# Editing a nanobody against a DUF3224 protein

A tryptophan on a β-strand is the landmark of this site on a DUF3224 domain-containing protein from Pseudoalteromonas. The binder is a nanobody, numbered sequentially along its chain. All structures and effects on binding here are computed, and none comes from a laboratory test.

Target: MKWQGEFQITDWQEQTRESNVVLAGGKLTTAVVKHVYQGDIIGSGELQYSMAYDAEGSAHFSGIELIQMELGAQTHILVLSHKGKFSQGVAGSEFEVVACEPTHSILGAHGTFTSGEGGTAKYCLEKRS

Starting nanobody: QVQLVESGGGSVQAGGSLRLSCAASGVTGNIFEMGWFRQAPGKQREFVAAIIGDGGFAYYADSVKGRFTITRDNAKNTMYLQMDSLKPEDTAVYYCNARVGTGRYKSEDYWGQGTQVTVSS

Co-folded model of the target and the binder:
């Protein structure tokens, strides 16, 4: 089973974390990012990131995304667990659908996204038997 | 009532540098992305560079990568474009763009009036 499409970033709120740890030229942040989904997933998402920037401006991140997936008259709430990296102007993430209410066959799918132009990203999810 | 004011444009010989500034005022929402676009006479407007979030994910058009650097001063709501190793094909009007979150899943685009950059050979 496969799901693919694009999402568009529609908001990004980021704050530097207070820390006693001195990072060599880097920083730690948290971010709340809102997505609008098109393609096989139609709906909206909110992703909460923890971000670790290095001195070159690359970042490692992880986070939880809540997606409201619209399917006819029904909404499914998906929980995605993300792990990713931003480097050289491109963000990429690997994720899993770890919860889905009401249940749907997308539960347990693994996927990726890769950022594109204008705050867009392409996503693809797959589920093996 | 968001207003974007560009400055720092001008004329320079090829190989030279310019630094553009864009100051935002009148903002009532969150400016989550700021960027630069440019338009040469008789051509369509094209993307140059953008910076997303306060942490500064910067990305660039291939034609300027390695020569241009975008930065953002969030305390002043001001974005900068350092343009180095300028070429005649960089000649254009440069427009500042800001994207503002105005609702749960909606955003709005705002544009400056533009600043002229001229690179002579």
């Amino acid at each position: 089973m496969k799901w693919q499409g694009e999402f568009q970033i529609t908001d990004w709120q980021e704050q530097t974390r207070e820390s006693n740890v001195v990072l060599a030229g880097g920083k730690l942040t948290t971010a709340v990012v809102k997505h609008v989904y098109q393609g096989d997933i139609i709906g909206s998402g909110e992703l909460q990131y923890s971000m670790a920037y290095d001195a070159e401006g690359s970042a490692h991140f992880s986070g939880i995304e809540l997606i409201q997936m619209e399917l006819g008259a029904q909404t499914h709430i998906l929980v995605l667990s993300h792990k990713g990296k931003f480097s050289q102007g491109v963000a990429g993430s690997e994720f899993e659908v770890v919860a889905c209410e009401p249940t749907h066959s997308i539960l347990g799918a693994h996927g990726t996204f890769t950022s594109g132009e204008g705050g867009t990203a392409k996503y693809c999810l797959e589920k093996r038997s | 009532q968001v207003q974007l004011v560009e400055s720092g444009g001008g004329s320079v010989q090829a190989g030279g540098s310019l630094r553009l500034s864009c100051a935002a005022s009148g903002v009532t929402g969150n400016i989550f992305e700021m960027g630069w676009f440019r338009q040469a006479p008789g051509k369509q407007r094209e993307f140059v560079a953008a910076i997303i979030g306060d942490g500064g994910f910067a990305y660039y058009a291939d034609s300027v990568k390695g020569r241009f650097t975008i930065t953002r001063d969030n305390a002043k709501n001001t974005m900068y474009l350092q343009m180095d190793s300028l070429k005649p094909e960089d000649t254009a009007v440069y427009y500042c763009n800001a994207r503002v979150g105005t609702g749960r899943y909606k955003s709005e685009d705002y544009w400056g009036q533009g600043t002229q950059v001229t690179v002579s050979s």

That tryptophan is target W12. The binder's CDR1 lies along target I9 to W12, CDR2 reaches from W12 and E14 toward F86 and G119, and CDR3 meets target T10, K34 and S44. Each mutant is made from the working design, the best so far, and compared with it.

## I52L/G103S

Q: Does I52L/G103S bring stronger predicted binding than the starting design?

A: No, predicted binding weakens. Binder I52 in CDR2 rests against target I9 and W12, while G103 in CDR3 only grazes target K34. The mutant yields no reliable pose. Leucine's different branching may fit less well, or serine may restrict the loop, but the two edits cannot be separated.

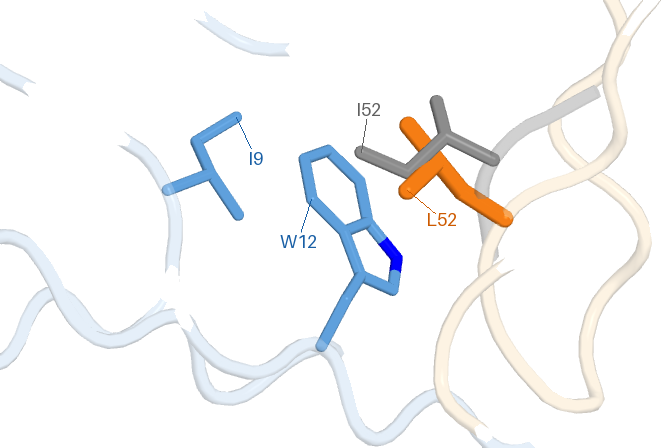
I52L near target I9 and W12, with the old side chain gray, the new one orange and target residues blue. Only one of the repeated predictions is pictured each time, with dashes for its possible hydrogen bonds; the discussion ignores those that don't recur across predictions.

## N30R/G55Y

Q: Could N30R/G55Y cost the binder some of its predicted grip?

A: Yes, the modelled grip loosens greatly. Binder N30 in CDR1 hydrogen-bonds to target D11 and the W12 backbone, and the backbone of binder G55 in CDR2 bonds to target E14. The mutant cannot be placed with confidence. Both replacements are much larger, so either might disrupt these close polar contacts.

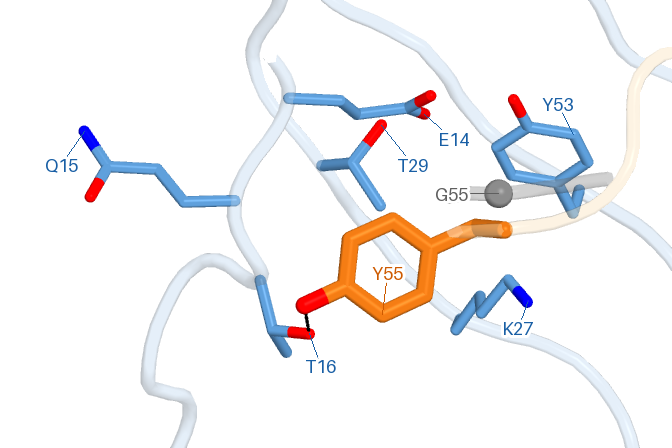
G55Y among target E14, Q15, T16, K27, T29 and Y53.

## F32Y

Q: Is F32Y predicted to be a stronger binder than the working design, or a weaker one?

A: A weaker one. Binder F32 in CDR1 lies along target I9, T10, D11 and W12. Tyrosine adds only a hydroxyl, yet no dependable pose emerges, suggesting little tolerance for extra length or polarity here.

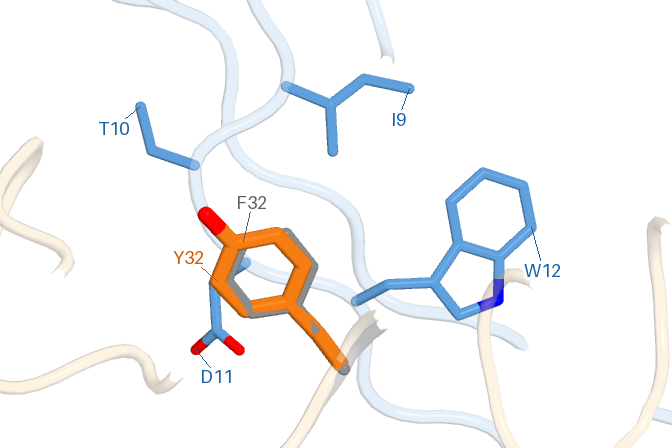
F32Y laid onto the earlier design's pose, beside target I9 to W12.

## N30G

Q: True or false: N30G is predicted to favor binding.

A: False; it is predicted to disfavor binding strongly. Glycine removes the amide with which binder N30 reaches target D11 and the W12 backbone, and the pose becomes uncertain. Since the mutant containing arginine also fares badly, a short side chain that both donates and accepts hydrogen bonds probably matters.

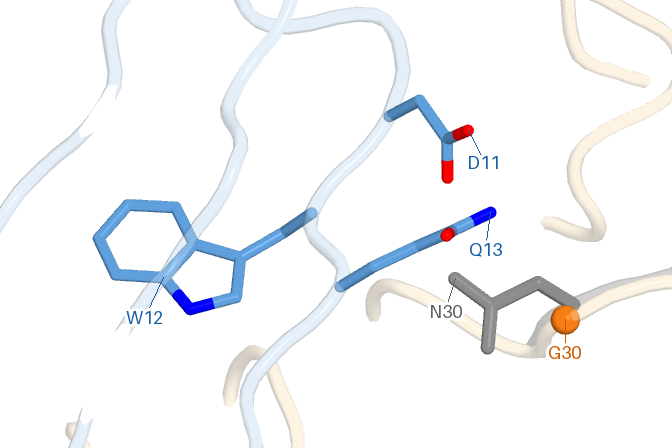
N30G laid onto the earlier design's pose, near target D11, W12 and Q13.

## Y59N

Q: Does Y59N strengthen binding in the model?

A: Yes, much stronger binding is predicted. Binder Y59 in CDR2 hydrogen-bonds to the backbone of target G119. Asparagine bonds to the G118 backbone instead and nestles against target E117. Binder E33 and I52 also gain contact with target G118.

There are losses: binder I52 leaves target I9, and the hydrogen bonds from binder G55 to target E14 and binder R99 to target G118 disappear. A shorter side chain plausibly lets this glycine-rich target loop, with its accessible backbone, sit closer. Y59N enters the working design.

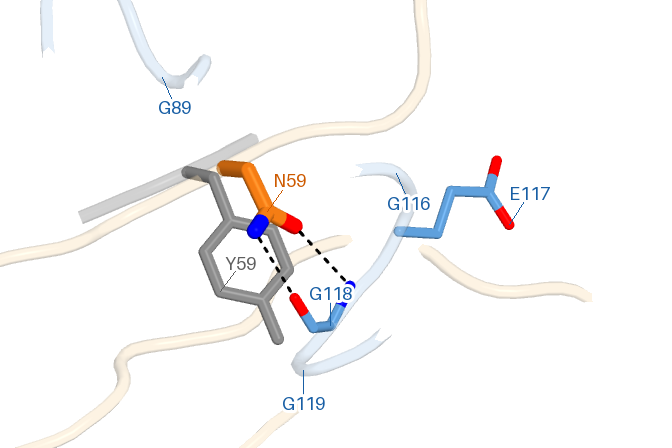
Y59N beside target G89 and G116 to G119.

## D54I/F57W

Q: Could D54I/F57W loosen the predicted hold on the target?

A: No, the modelled hold tightens. In CDR2, binder D54 now only brushes target E14, whereas isoleucine settles against it and removes a negative charge near that glutamate. Binder F57 touches target W12, M51 and F86. Tryptophan keeps those partners, adds target Y53, F61 and A91, and hydrogen-bonds to Y53.

The larger ring seems well suited to this aromatic pocket, although neither edit is tested alone. Both are carried forward.

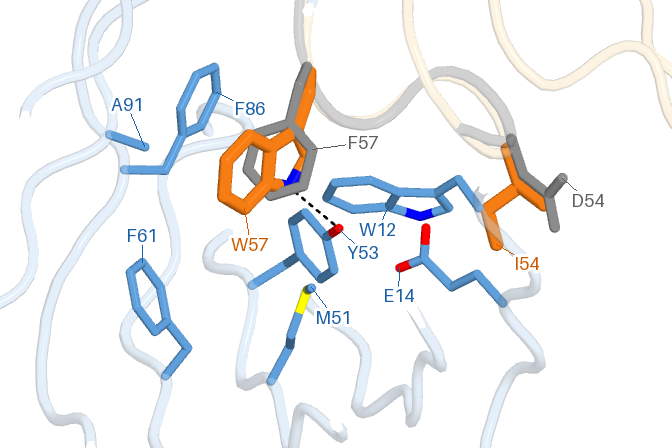
D54I/F57W with target W12, E14, M51, Y53, F61, F86 and A91.

## F32L

Q: Which better describes F32L in the predictions, a stronger binder or a weaker one?

A: A far weaker one. Leucine remains hydrophobic but lacks the flat ring that binder F32 spreads across target I9 to W12. No trustworthy pose results, so hydrophobicity alone appears insufficient.

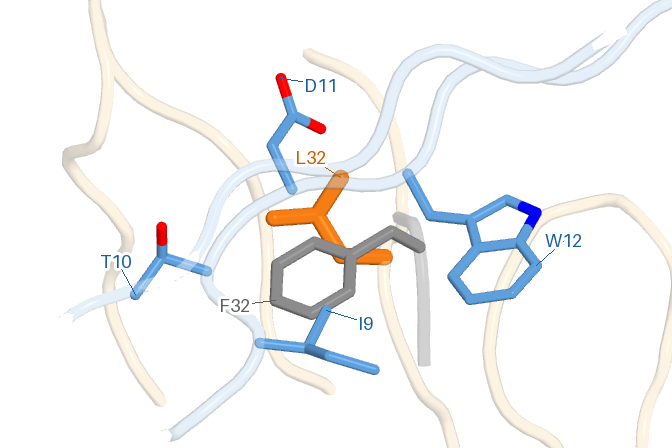
F32L laid onto the earlier design's pose, along target I9 to W12.

## G53L

Q: True or false: compared with the working design, G53L is expected to help binding.

A: False; it is expected to hurt binding badly. Binder G53 in CDR2 makes only glancing contact with target W12 and E14, but with leucine the model finds no convincing placement. There may be no room for a bulky side chain, or the loop may need glycine's backbone freedom.

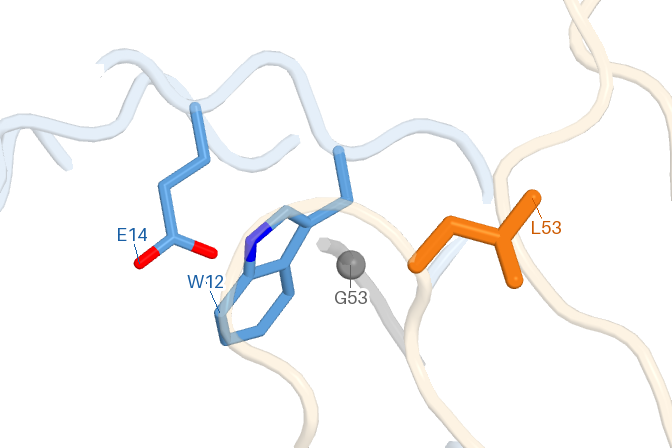
G53L laid onto the earlier design's pose, near target W12 and E14.

## I52Y

Q: Does I52Y improve on the working design's predicted binding?

A: No, computed binding weakens. Binder I52 sits against target W12 and G118. Tyrosine keeps W12, trades G118 for G119, and hydrogen-bonds to the G119 backbone. Meanwhile, binder N59 loses its bond to target G118, binder E33 loses contact with that glycine, and binder R99 leaves target Q8. The new bond apparently cannot repay the disturbance around it.

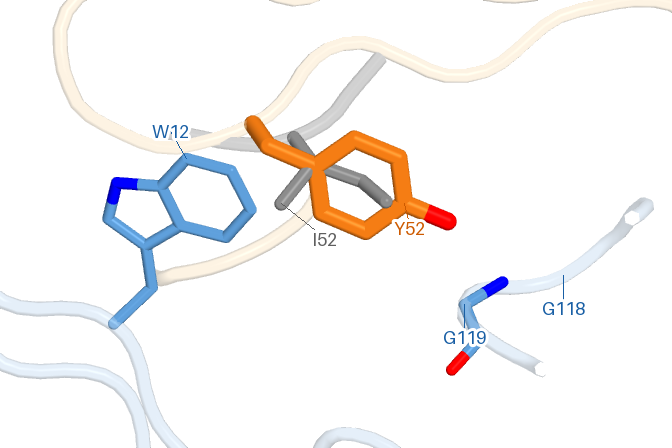
I52Y beside target W12, G118 and G119.

## G53F/I54H

Q: Could G53F/I54H sacrifice some of the predicted grip?

A: Yes, the modelled grip loosens sharply. Phenylalanine at binder position 53 finds no lasting target partner, while histidine at 54 touches target E14 as isoleucine does. Binder R99 regains its bond to target G118, but binder E33, N59 and R99 lose contact with target G118, G89 and Q8, respectively. Binder R72 also approaches the similarly charged target K27.

Given G53L, bulk at position 53 is a reasonable suspect, though histidine may contribute.

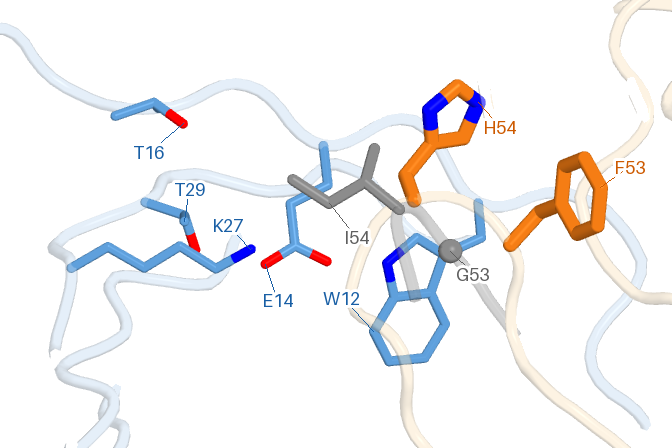
G53F/I54H near target W12, E14, T16, K27 and T29.

## A58Y

Q: Does the model make A58Y a stronger binder than the working design, or a weaker one?

A: A stronger one. Binder A58 in CDR2 scarcely reaches target F86 and G89, whereas tyrosine lies against both. Neighboring binder N59 gives up its contact with G89 and gains a hydrogen bond to the target G116 backbone. The ring probably covers surface that alanine leaves unused. A58Y joins the working design.

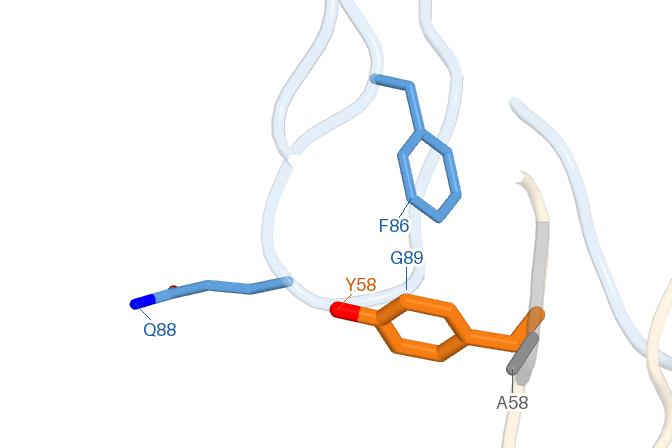
A58Y with target F86, Q88 and G89.

## F32H/R99A

Q: True or false: F32H/R99A would favor binding in the model.

A: False; predicted binding suffers greatly. Histidine at binder position 32 still touches target T10, D11 and W12 and adds a bond to the T10 backbone, but loses I9. In CDR3, binder R99 only skims target Q8 and I9, and alanine has no steady contact. A smaller, polar ring may cover the strand poorly, though losing arginine could also matter.

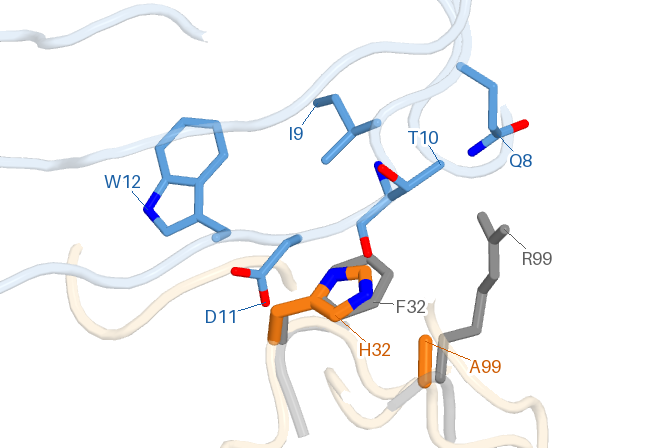
F32H/R99A along target Q8 to W12.

## K106T

Q: Does K106T bring about stronger computed binding?

A: No; predicted binding roughly matches the working design's. Lysine and threonine at this binder CDR3 position both make only marginal contact with target T10, so the charge and length seem to matter little. K106 stays.

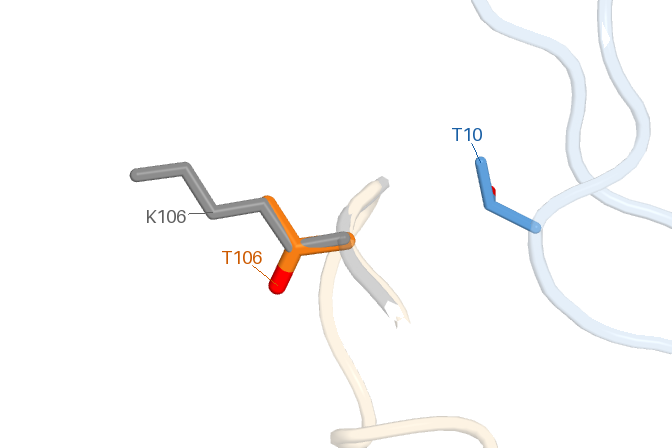
K106T near target T10.

## F32I

Q: Could F32I weaken the modelled hold on the target?

A: Yes, the predicted hold slackens severely. Isoleucine replaces the binder ring lying along target I9 to W12, and no reliable pose remains. As with leucine, a branched aliphatic side chain seems a poor substitute for that flat surface.

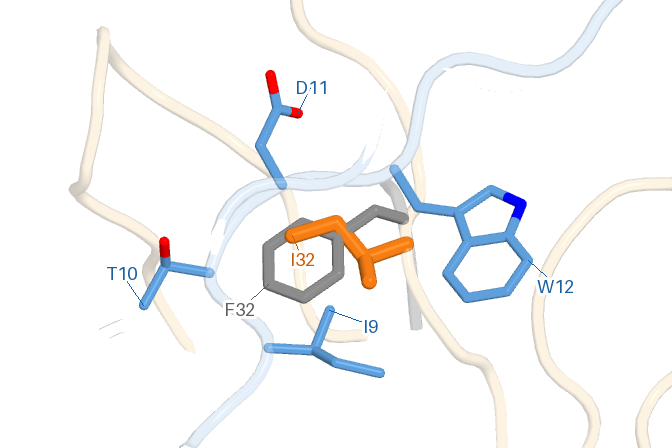
F32I laid onto the earlier design's pose, beside target I9 to W12.

## F32V/Y105V

Q: Is F32V/Y105V expected to be a stronger binder or a weaker one?

A: A weaker one. Valine at binder position 32 retains target I9, T10 and D11 but misses W12. In CDR3, binder Y105 touches target K34 and S44, while its replacement keeps S44, loses K34 and makes a backbone hydrogen bond to target T10.

Elsewhere, binder I52 gains contact with target G118, binder N30 leaves target Q13, and binder I54 loses its backbone bond to target E14. The contacts do not explain why this pair suffers less than F32L or F32I.

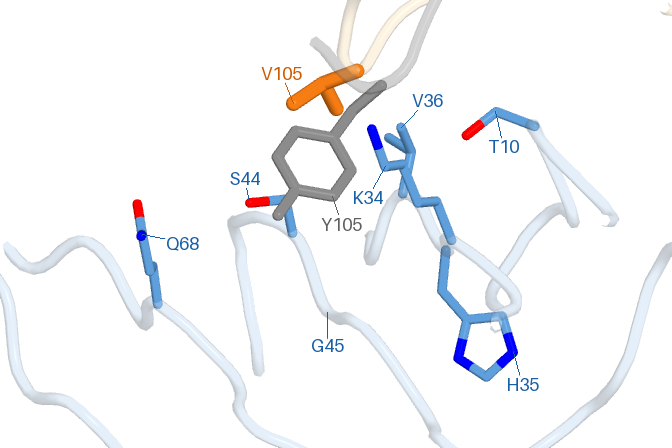
Y105V with target T10, K34, H35, V36, S44, G45 and Q68.

## F32W

Q: True or false: F32W is predicted to favor binding over the working design.

A: False; it is predicted to disfavor binding heavily. The pose shifts, and tryptophan holds no stable target contact in place of those with I9 to W12. Binder N30 loses target Q13, binder E33 loses its bond to target G119, and framework residue F47 loses target G118. The double ring is probably too large for phenylalanine's place.

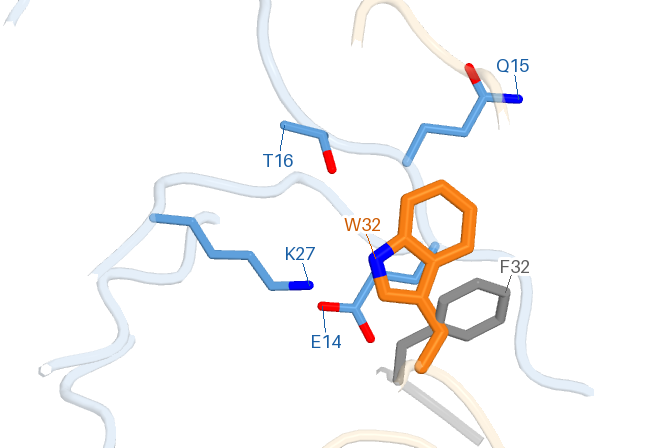
F32W with the old binder laid onto the new pose, showing target E14, Q15, T16 and K27.

## What this target wants

The best design overall carries D54I/F57W/A58Y/Y59N, all in CDR2. It has a confidently modelled interface and is predicted to bind far better than the start.

Final nanobody: QVQLVESGGGSVQAGGSLRLSCAASGVTGNIFEMGWFRQAPGKQREFVAAIIGIGGWYNYADSVKGRFTITRDNAKNTMYLQMDSLKPEDTAVYYCNARVGTGRYKSEDYWGQGTQVTVSS

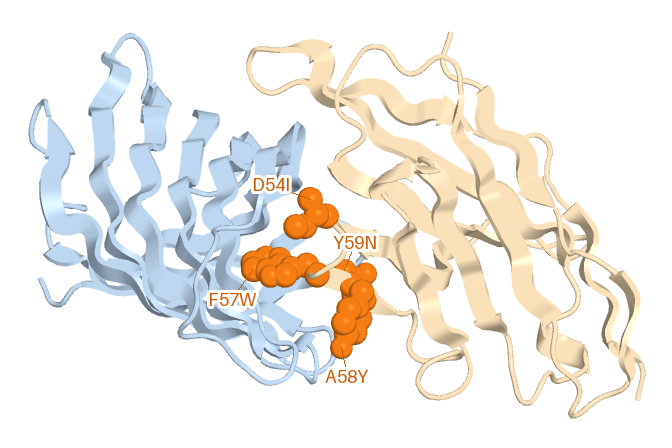
The final complex, with the target pale blue, the binder pale orange and side chains that differ from the start as orange spheres.

Along the target strand from I9 to W12, the predictions favor keeping binder N30 for hydrogen bonding and F32 for its flat, nonpolar ring. Every mutant that changes either fares worse. They also favor compact, hydrophobic I52 beside target W12 and glycine at binder position 53.

The predicted gains come from a short amide at binder position 59 facing the backbone of target G116 and G118, an aromatic ring at 58 against target F86 and G89, and the pairing of W57 in the aromatic pocket with uncharged I54 beside target E14. Binder E33, F47, Y105 and S107 supply further contacts, while position 106 appears tolerant.

The predictions argue against bulk at binder position 53, changes of size or shape at 32, and trading established contacts around target G118 for a new hydrogen bond from position 52.